# Side-chain swaps in a minibinder against a putative pterin-4-alpha-carbinolamine dehydratase

The target is a putative pterin-4-alpha-carbinolamine dehydratase from Sphingomonadales.

Target sequence: MVERLSELDRDEALDGLTEWDWDESRDAISRRFVFADFNEAFGFMTRVALLAEKADHHPEWSNVWNRVDIVLTTHDAGGLSARDIDMAEAIDALVG

Starting binder sequence: DNYSADEIVDLYAEDEEEAVEEIEEAIENGAKRATINYDSSEQLLAALLASGPFAEGNPDLEIIYRFLN

Modelled complex:
């Protein structure tokens, strides 16, 4: 069972995820990634797909050519959980 | 009406060929957004491979990957 983060734990986690925007209405975080071209965006998405498989936790995401938008939240928790924080950190590590 | 049309493509691990045809038809009809539903990482990888040529060839097309589980 996955639990929603407390306000304190959420705020502490978001302090470390400065590139991610928090959406209070959904209790979700999002980040836009822009690459030089589609080839780089596709490679990034493939790596995110492998992260999602390993974690058994999938983002909400979209792609427009060289741009990838990723939203993380946990339906079963009704908001952000540790799974979203771990995924955001892993995704950030992919881009440096 | 081209700009208001959305296309939803269901990729349930059955037929990548059918998904490609659905995406092609949506683009021909002027869709600016295609939503690809998937429920496993195998389907997601198939969706990425099926949609990639369209995303590269159509820089205004938004492709949304929606996990169903």
């Amino acid at each position: 069972m996955v639990e929603r983060l407390s306000e304190l734990d959420r705020d502490e986690a978001l302090d470390g995820l400065t590139e991610w925007d928090w959406d209070e209405s959904r209790d979700a975080i999002s980040r836009r990634f822009v690459f030089a071209d589609f080839n780089e965006a596709f490679g990034f998405m493939t790596r995110v797909a492998l992260l999602a498989e390993k974690a058994d936790h999938h983002p909400e995401w979209s792609n427009v050519w060289n741009r990838v938008d990723i939203v993380l939240t946990t339906h079963d928790a009704g908001g952000l959980s540790a799974r979203d924080i771990d995924m955001a950190e892993a995704i950030d590590a992919l881009v440096g | 009406d081209n700009y208001s049309a959305d296309e939803i493509v269901d990729l349930y691990a059955e037929d990548e060929e059918e998904a490609v045809e659905e995406i092609e038809e949506a683009i021909e009809n002027g869709a600016k957004r295609a939503t690809i539903n998937y429920d496993s990482s195998e389907q997601l990888l198939a969706a990425l491979l099926a949609s990639g040529p369209f995303a590269e060839g159509n820089p205004d097309l938004e492709i949304i990957y929606r996990f169903l589980n």

All structures and outcomes described here are computed predictions, and none has been measured in an experiment.

## The second helix and third strand

The first candidate swaps binder Ser41 to Lys and Leu49 to Met, both in the second helix. Ser41 hydrogen-bonds to target Glu53, and Leu49 grazes target Phe42. If these swaps are introduced, binding is predicted to stay about the same, so the starting design remains the incumbent, the best design so far. Lys41 hydrogen-bonds to Glu53 through backbone, and Met49 rests against Phe42. The new positive charge apparently finds no useful salt bridge.

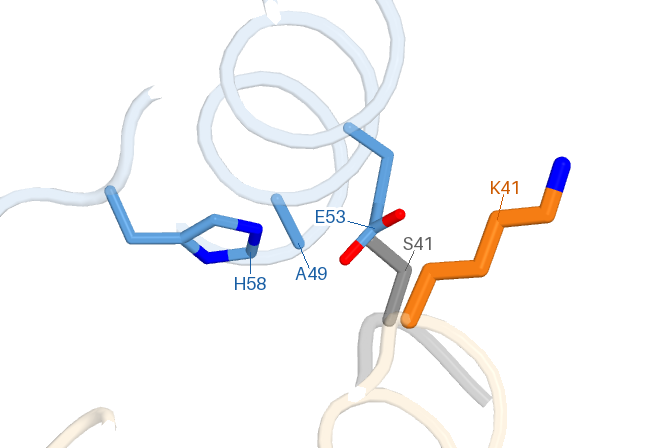
Binder Ser41 to Lys, with the old side chain in gray, the new one in orange, and target Ala49, Glu53 and His58 in blue. Each close-up shows one of several predicted models, with close polar atoms joined by dashes; the text goes by what most predictions agree on, which may be fewer bonds.

The next candidate combines Leu44 to Tyr, Leu48 to Met and Phe67 to Ala. In the helix, Leu44 contacts target Ala49 and Trp61, and Leu48 contacts target Phe42 and Met45; Phe67, on the third strand, meets target His58. Given these swaps, the binder is predicted to bind worse, and they are dropped. No reliable binding arrangement emerges. A bulky, hydroxyl-bearing tyrosine may fit the leucine's site poorly, but the three effects cannot be separated.

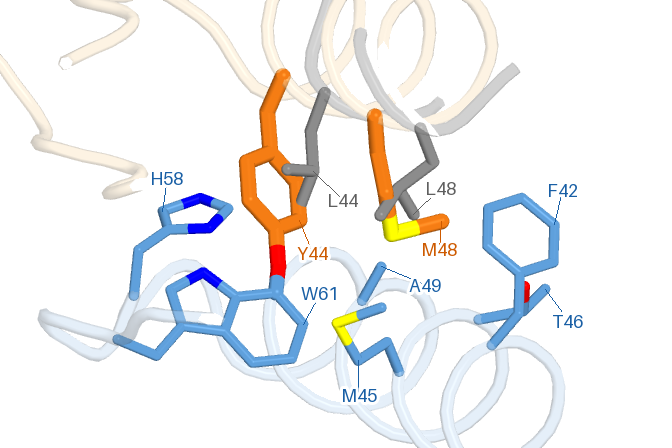
Binder Leu48 to Met and Leu44 to Tyr, with target Phe42, Met45, Ala49 and Trp61.

Leu49 to Met is then paired with Ile63 to Val. Leu49 lightly touches target Phe42, while Ile63, on the third strand, shares a backbone hydrogen bond with target Asn63. The predicted change in binding is essentially none, and the incumbent stays. Both contacts persist, consistent with a main-chain bond that does not need isoleucine's extra carbon.

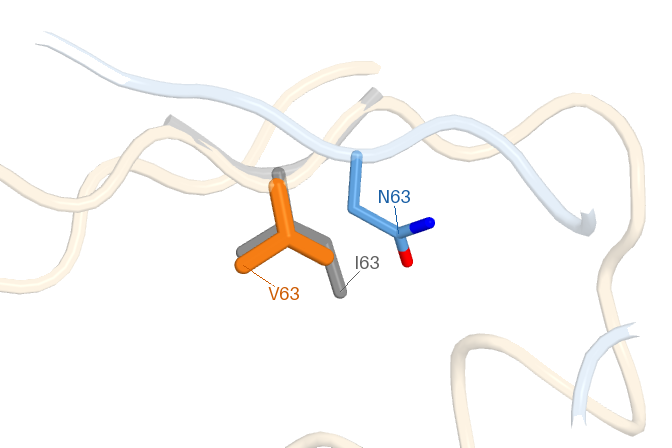
Binder Ile63 to Val, with target Asn63.

Another candidate swaps Leu45 to Phe in the helix and Glu56 to Asn in the following loop. Leu45 only skims target Thr46 and Ala49, and Glu56 lies against target Phe38. The prediction is that the pair makes the binder bind better, and it becomes the incumbent. Phe45 settles onto target Ala49 and Leu50, while Asn56 keeps the Phe38 contact. The ring plausibly covers nonpolar surface that leucine hardly reaches, although removing a charge beside Phe38 may also contribute.

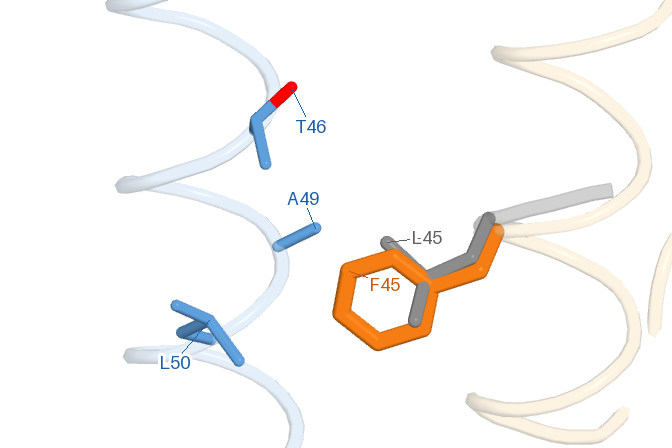
Binder Leu45 to Phe, with target Thr46, Ala49 and Leu50.

## Behind the contact surface and along the paired strand

Ala34 to Leu, on the second strand, comes with Ser51 to Ala, in the second helix. Neither original residue has a lasting contact with the target. With these swaps, the modelled binder appears to bind far more tightly, and both are carried forward. The new residues also lack steady contacts; elsewhere, binder Phe45 gains target Thr46 and binder Pro59 loses target Trp65. These shifts do not explain so large a gain. Better internal packing or a steadier helix is a possible cause.

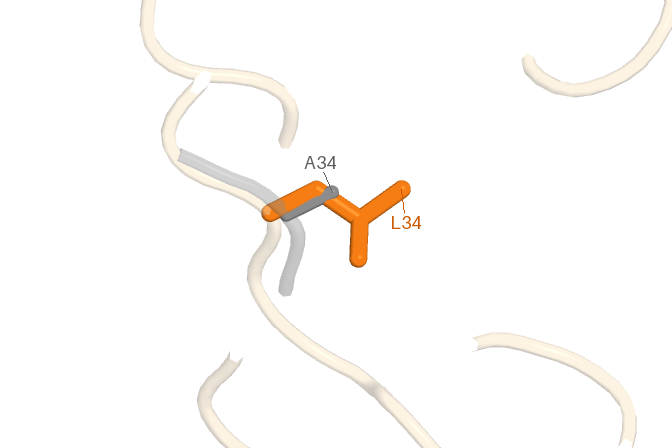
Binder Ala34 to Leu, with no target residue near enough to be drawn.

On the third strand, a candidate swaps Glu62 to Asp and Ile63 to Ala. Glu62 leans on target Val64, and Ile63 pairs with the backbone of target Asn63. One would expect this variant to bind far more weakly than the incumbent, which is retained. Its placement on the target is uncertain. Aspartate and alanine both favor strands less than the residues they replace, so the pairing edge may loosen.

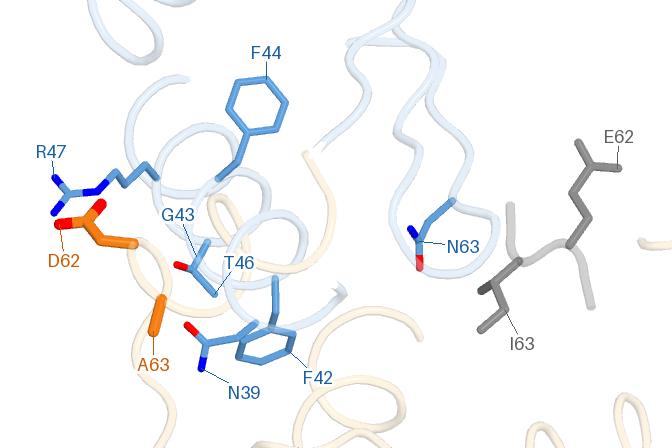
Binder Glu62 to Asp and Ile63 to Ala, overlaid on the earlier design's pose, with target residues including Phe42, Thr46 and Asn63.

Asn58 to Thr is tried with Ile63 to Thr. Asn58, in the loop, brushes target Val64 and Trp65, and Ile63 makes the backbone bond to target Asn63. If both are introduced, predicted binding weakens greatly, and neither is kept. No dependable complex is obtained. Threonine suits strands, so the cause may instead be lost hydrophobic character at position 63 or an altered loop.

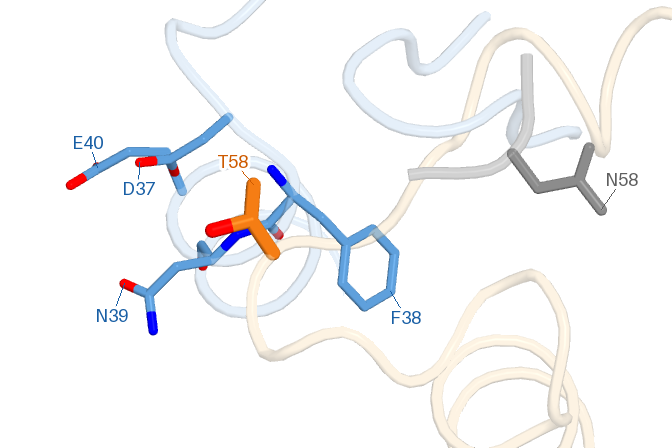
Binder Asn58 to Thr, overlaid on the earlier design's pose, with target Asp37, Phe38, Asn39 and Glu40.

The following candidate carries Leu48 to Val and Glu62 to Tyr. Leu48 sits against target Phe42, Met45 and Thr46, and Glu62 against target Val64. Given this pair, the binder is expected to bind far worse, leaving the incumbent in place. The docking is too uncertain for contacts to be assigned. Valine is shorter than leucine and less suited to a helix, which could weaken the central packing, though the tyrosine may share responsibility.

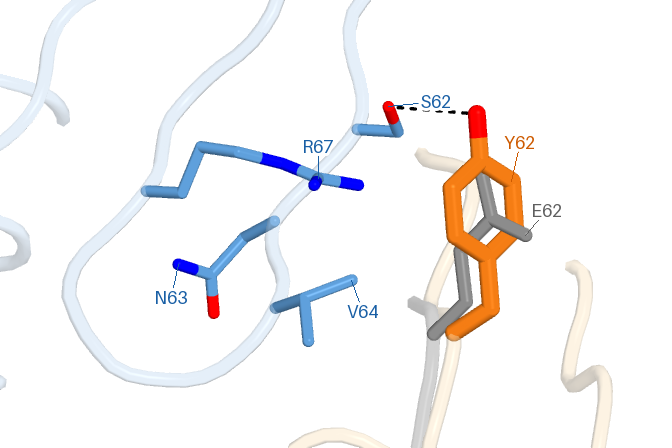
Binder Glu62 to Tyr, with target Ser62, Asn63, Val64 and Arg67.

## The nonpolar face from target Leu50 to Phe38

Phe45 to Met is combined with Ile63 to Val. Phe45 covers target Thr46, Ala49 and Leu50, while Ile63 bonds to the backbone of target Asn63. The computed change in binding is a decrease, and the candidate is set aside. Val63 preserves the bond, but Met45 only grazes Ala49. Since valine is tolerated in an earlier candidate, losing the ring is the likelier cause.

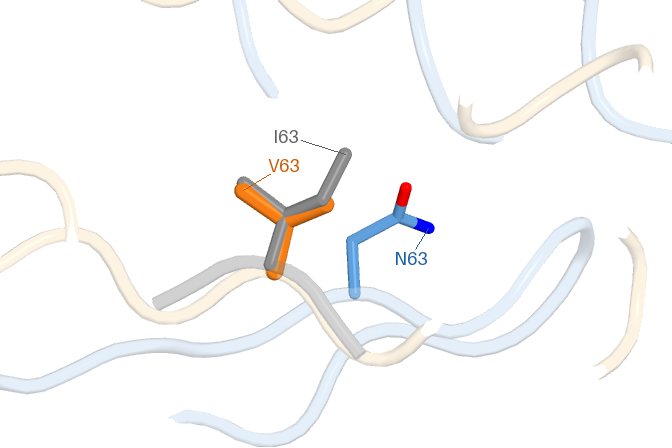
Binder Ile63 to Val, beside target Asn63.

Two helix neighbors change together, Leu44 to Phe and Phe45 to Val. Leu44 contacts target Ala49 and Trp61, and Phe45 spans target Thr46, Ala49 and Leu50. In the prediction, the swaps make the binder bind far worse, and they are discarded. Phe44 keeps the leucine's partners, but Val45 has no stable contact, and binder Tyr38 loses both its hydrogen bond and its packing with target His58. Valine is probably too short, and added bulk at position 44 may displace Tyr38.

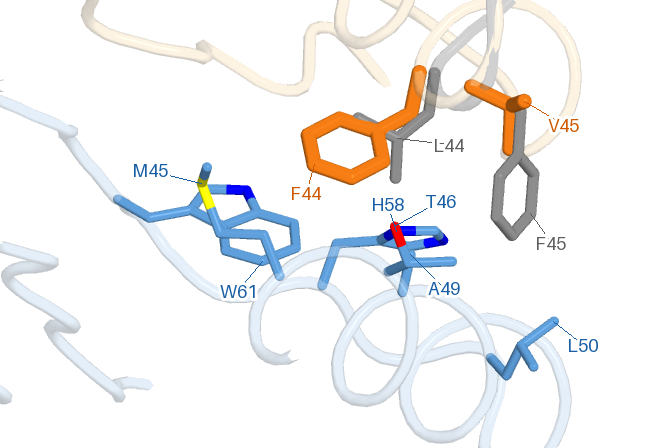
Binder Leu44 to Phe and Phe45 to Val, with target Thr46, Ala49, Leu50, His58 and Trp61.

Gly52 to Ala, in the helix, is paired with Ile63 to Val. Gly52 scarcely reaches target Phe38, and Ile63 holds the backbone bond to target Asn63. With these swaps, the modelled binder appears to bind more tightly, and it becomes the incumbent. Ala52 nestles against target Phe38 and Phe42, while the strand bond is unchanged. The added methyl group plausibly fills a gap by the rings and steadies the helix, although it is not tested alone.

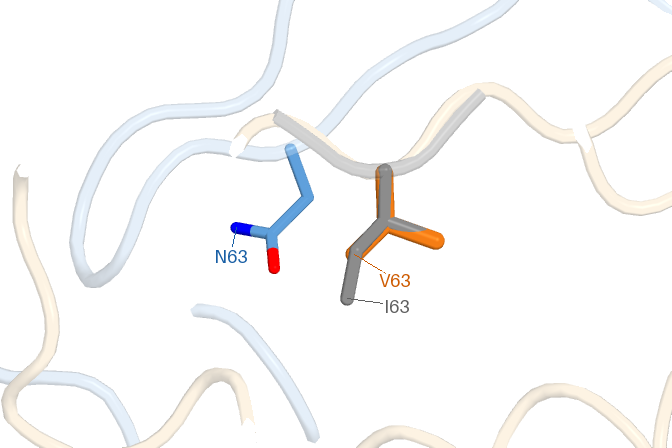
Binder Ile63 to Val, shown with target Asn63.

Also in the helix, Leu49 to His accompanies Ala55 to Gly. Leu49 skims target Phe42, and Ala55 rests on target Phe38. One would expect this variant to bind more weakly than the incumbent, so it is not adopted. His49 has no lasting contact, Gly55 only brushes target Phe38 and Trp65, and binder Phe45 loses target Thr46. Removing the methyl group may cost both packing and helix stability.

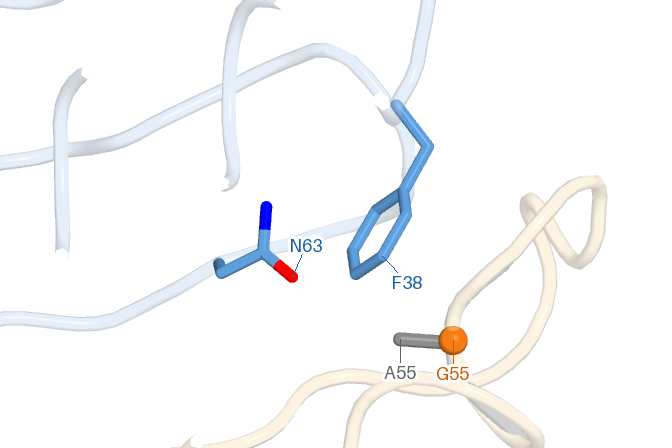
Binder Ala55 to Gly, with target Phe38 and Asn63.

The next swaps are Asn56 to Leu and Val63 to Asn. Asn56 touches target Phe38, and Val63 pairs with target Asn63. If they are introduced, binding is predicted to weaken, and the incumbent stands. The backbone bond survives, Leu56 keeps Phe38, and both Leu56 and binder Pro59 reach target Trp65. However, binder Phe45, Leu48 and Glu62 lose target Thr46, Phe42 and Ser62, respectively. The binder may shift toward Trp65 at the expense of central packing, or a polar residue may suit position 63 poorly.

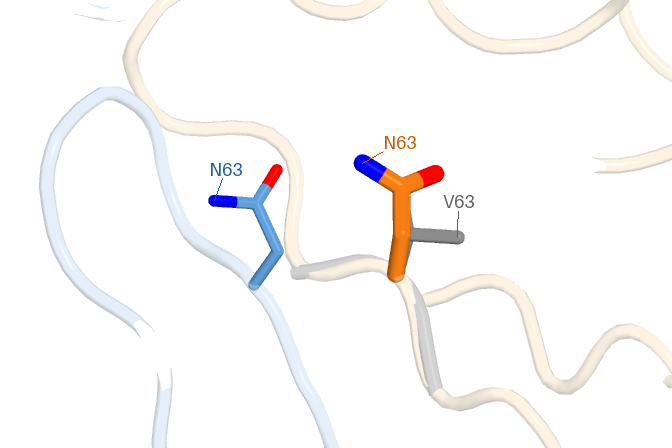
Binder Val63 to Asn, with the target's own Asn63.

## Around target His58 and Trp61, and the periphery

One candidate joins Thr35 to Gln, Leu49 to Arg and Phe67 to Ser. Thr35, on the second strand, has no steady partner on the target; Leu49 grazes target Phe42, and Phe67 lies against target His58. Given these swaps, the binder is predicted to bind better, and all three enter the incumbent. Each new residue behaves much like the old one, while binder Glu62 gains a hydrogen bond to target Ser62 and binder Phe45 loses target Thr46. That bond or a more polar rim may help, but the contacts single out no swap.

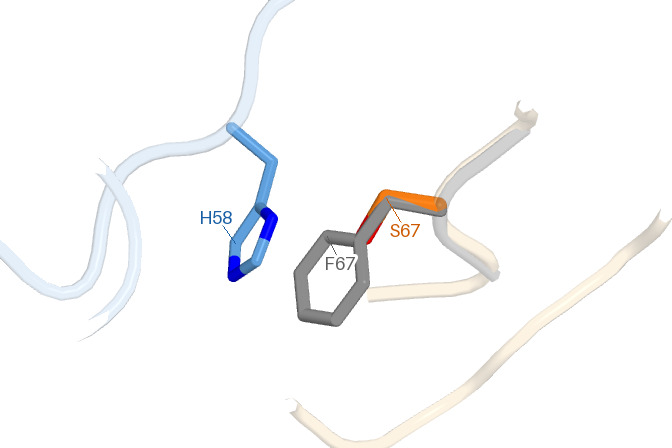
Binder Phe67 to Ser, with target His58.

Leu44 to Ile is tried with Leu48 to Phe. Leu44 meets target Ala49 and Trp61, and Leu48 meets target Phe42 and Met45. The predicted change in binding is a decrease, and the incumbent is kept. Ile44 retains only Trp61, Phe48 additionally reaches Ala49 and Trp61, and binder Phe45 regains target Thr46. Binder Tyr38, however, loses its hydrogen bonds to target His58 and Trp61 and its packing on His58. The larger ring seems to gain surface by disturbing this polar anchor.

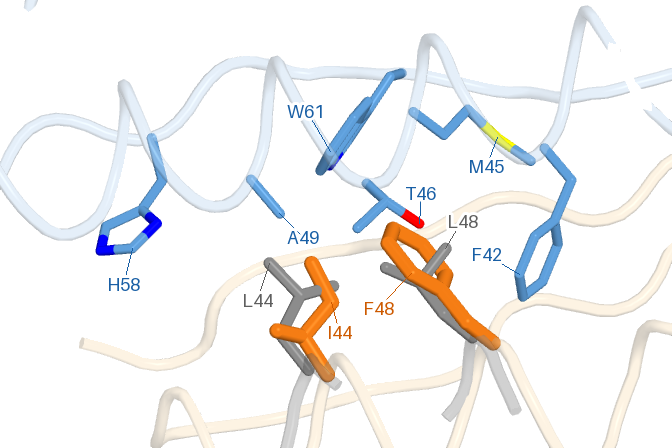
Binder Leu48 to Phe and Leu44 to Ile, with target Phe42, Met45, Ala49, His58 and Trp61.

A further candidate swaps Glu7 to Gln in a loop, Glu18 to Arg in the first helix and Pro53 to Leu in the second. None of the original residues consistently touches the target. The swaps are predicted to make little difference to binding and are not carried forward. The new residues likewise stay off the target. Binder Ala55 gains target Trp65, binder Asn56 loses target Phe38, and binder Tyr38 and Glu62 lose their hydrogen bonds to target Trp61 and Ser62, respectively. These indirect changes may be minor or may offset one another.

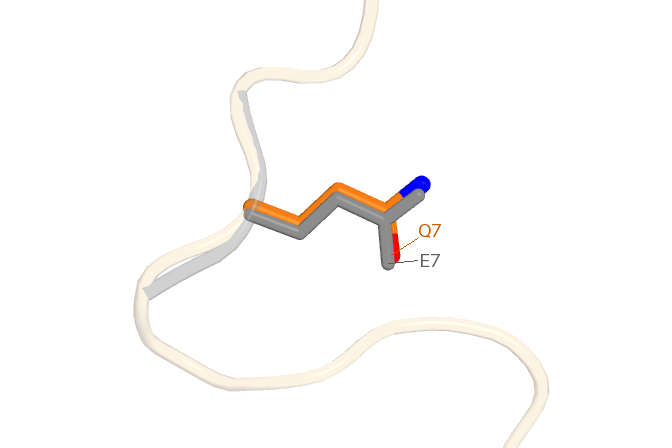
Binder Glu7 to Gln, with no target residue near enough to be drawn.

## The whole interface

The overall best design carries Leu34, Gln35, Phe45, Arg49, Ala51, Ala52, Asn56, Val63 and Ser67. It is predicted to bind far better than the starting design, and its interface is modelled with confidence.

Final binder sequence: DNYSADEIVDLYAEDEEEAVEEIEEAIENGAKRLQINYDSSEQLFAALRAAAPFANGNPDLEVIYRSLN

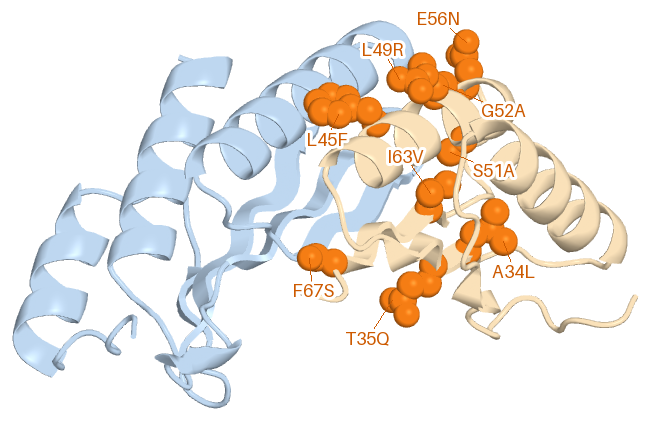
The final complex, with the target in pale blue, the binder in pale orange and side chains that differ from the start as orange spheres.

The predictions favor a binder helix whose nonpolar side chains are sized to the target's helical face: leucine at 44 against target Ala49 and Trp61, an aromatic ring at 45 over target Ala49 and Leu50, and leucine at 48 against target Phe42 and Met45. Alanines at 52 and 55, followed by Asn56, suit target Phe38.

Alongside the helix, they favor a strand whose positions 63 and 65 form backbone bonds with target Asn63 and Trp61, with valine or isoleucine at 63 and glutamate at 62 beside target Ser62 and Val64. Binder Tyr38 adds hydrogen bonds to target His58 and Trp61. Positions 49 and 67 can accept arginine and serine, and Leu34 with Ala51 is strongly favored despite making no steady contact.

The swaps to avoid, each seen only in combination, are those that replace the leucines at 44 and 48, remove the ring at 45 or the methyl group at 55, replace Glu62, or put alanine or a polar residue at 63. The predictions also disfavor extra packing that comes with Tyr38 losing its hold on target His58.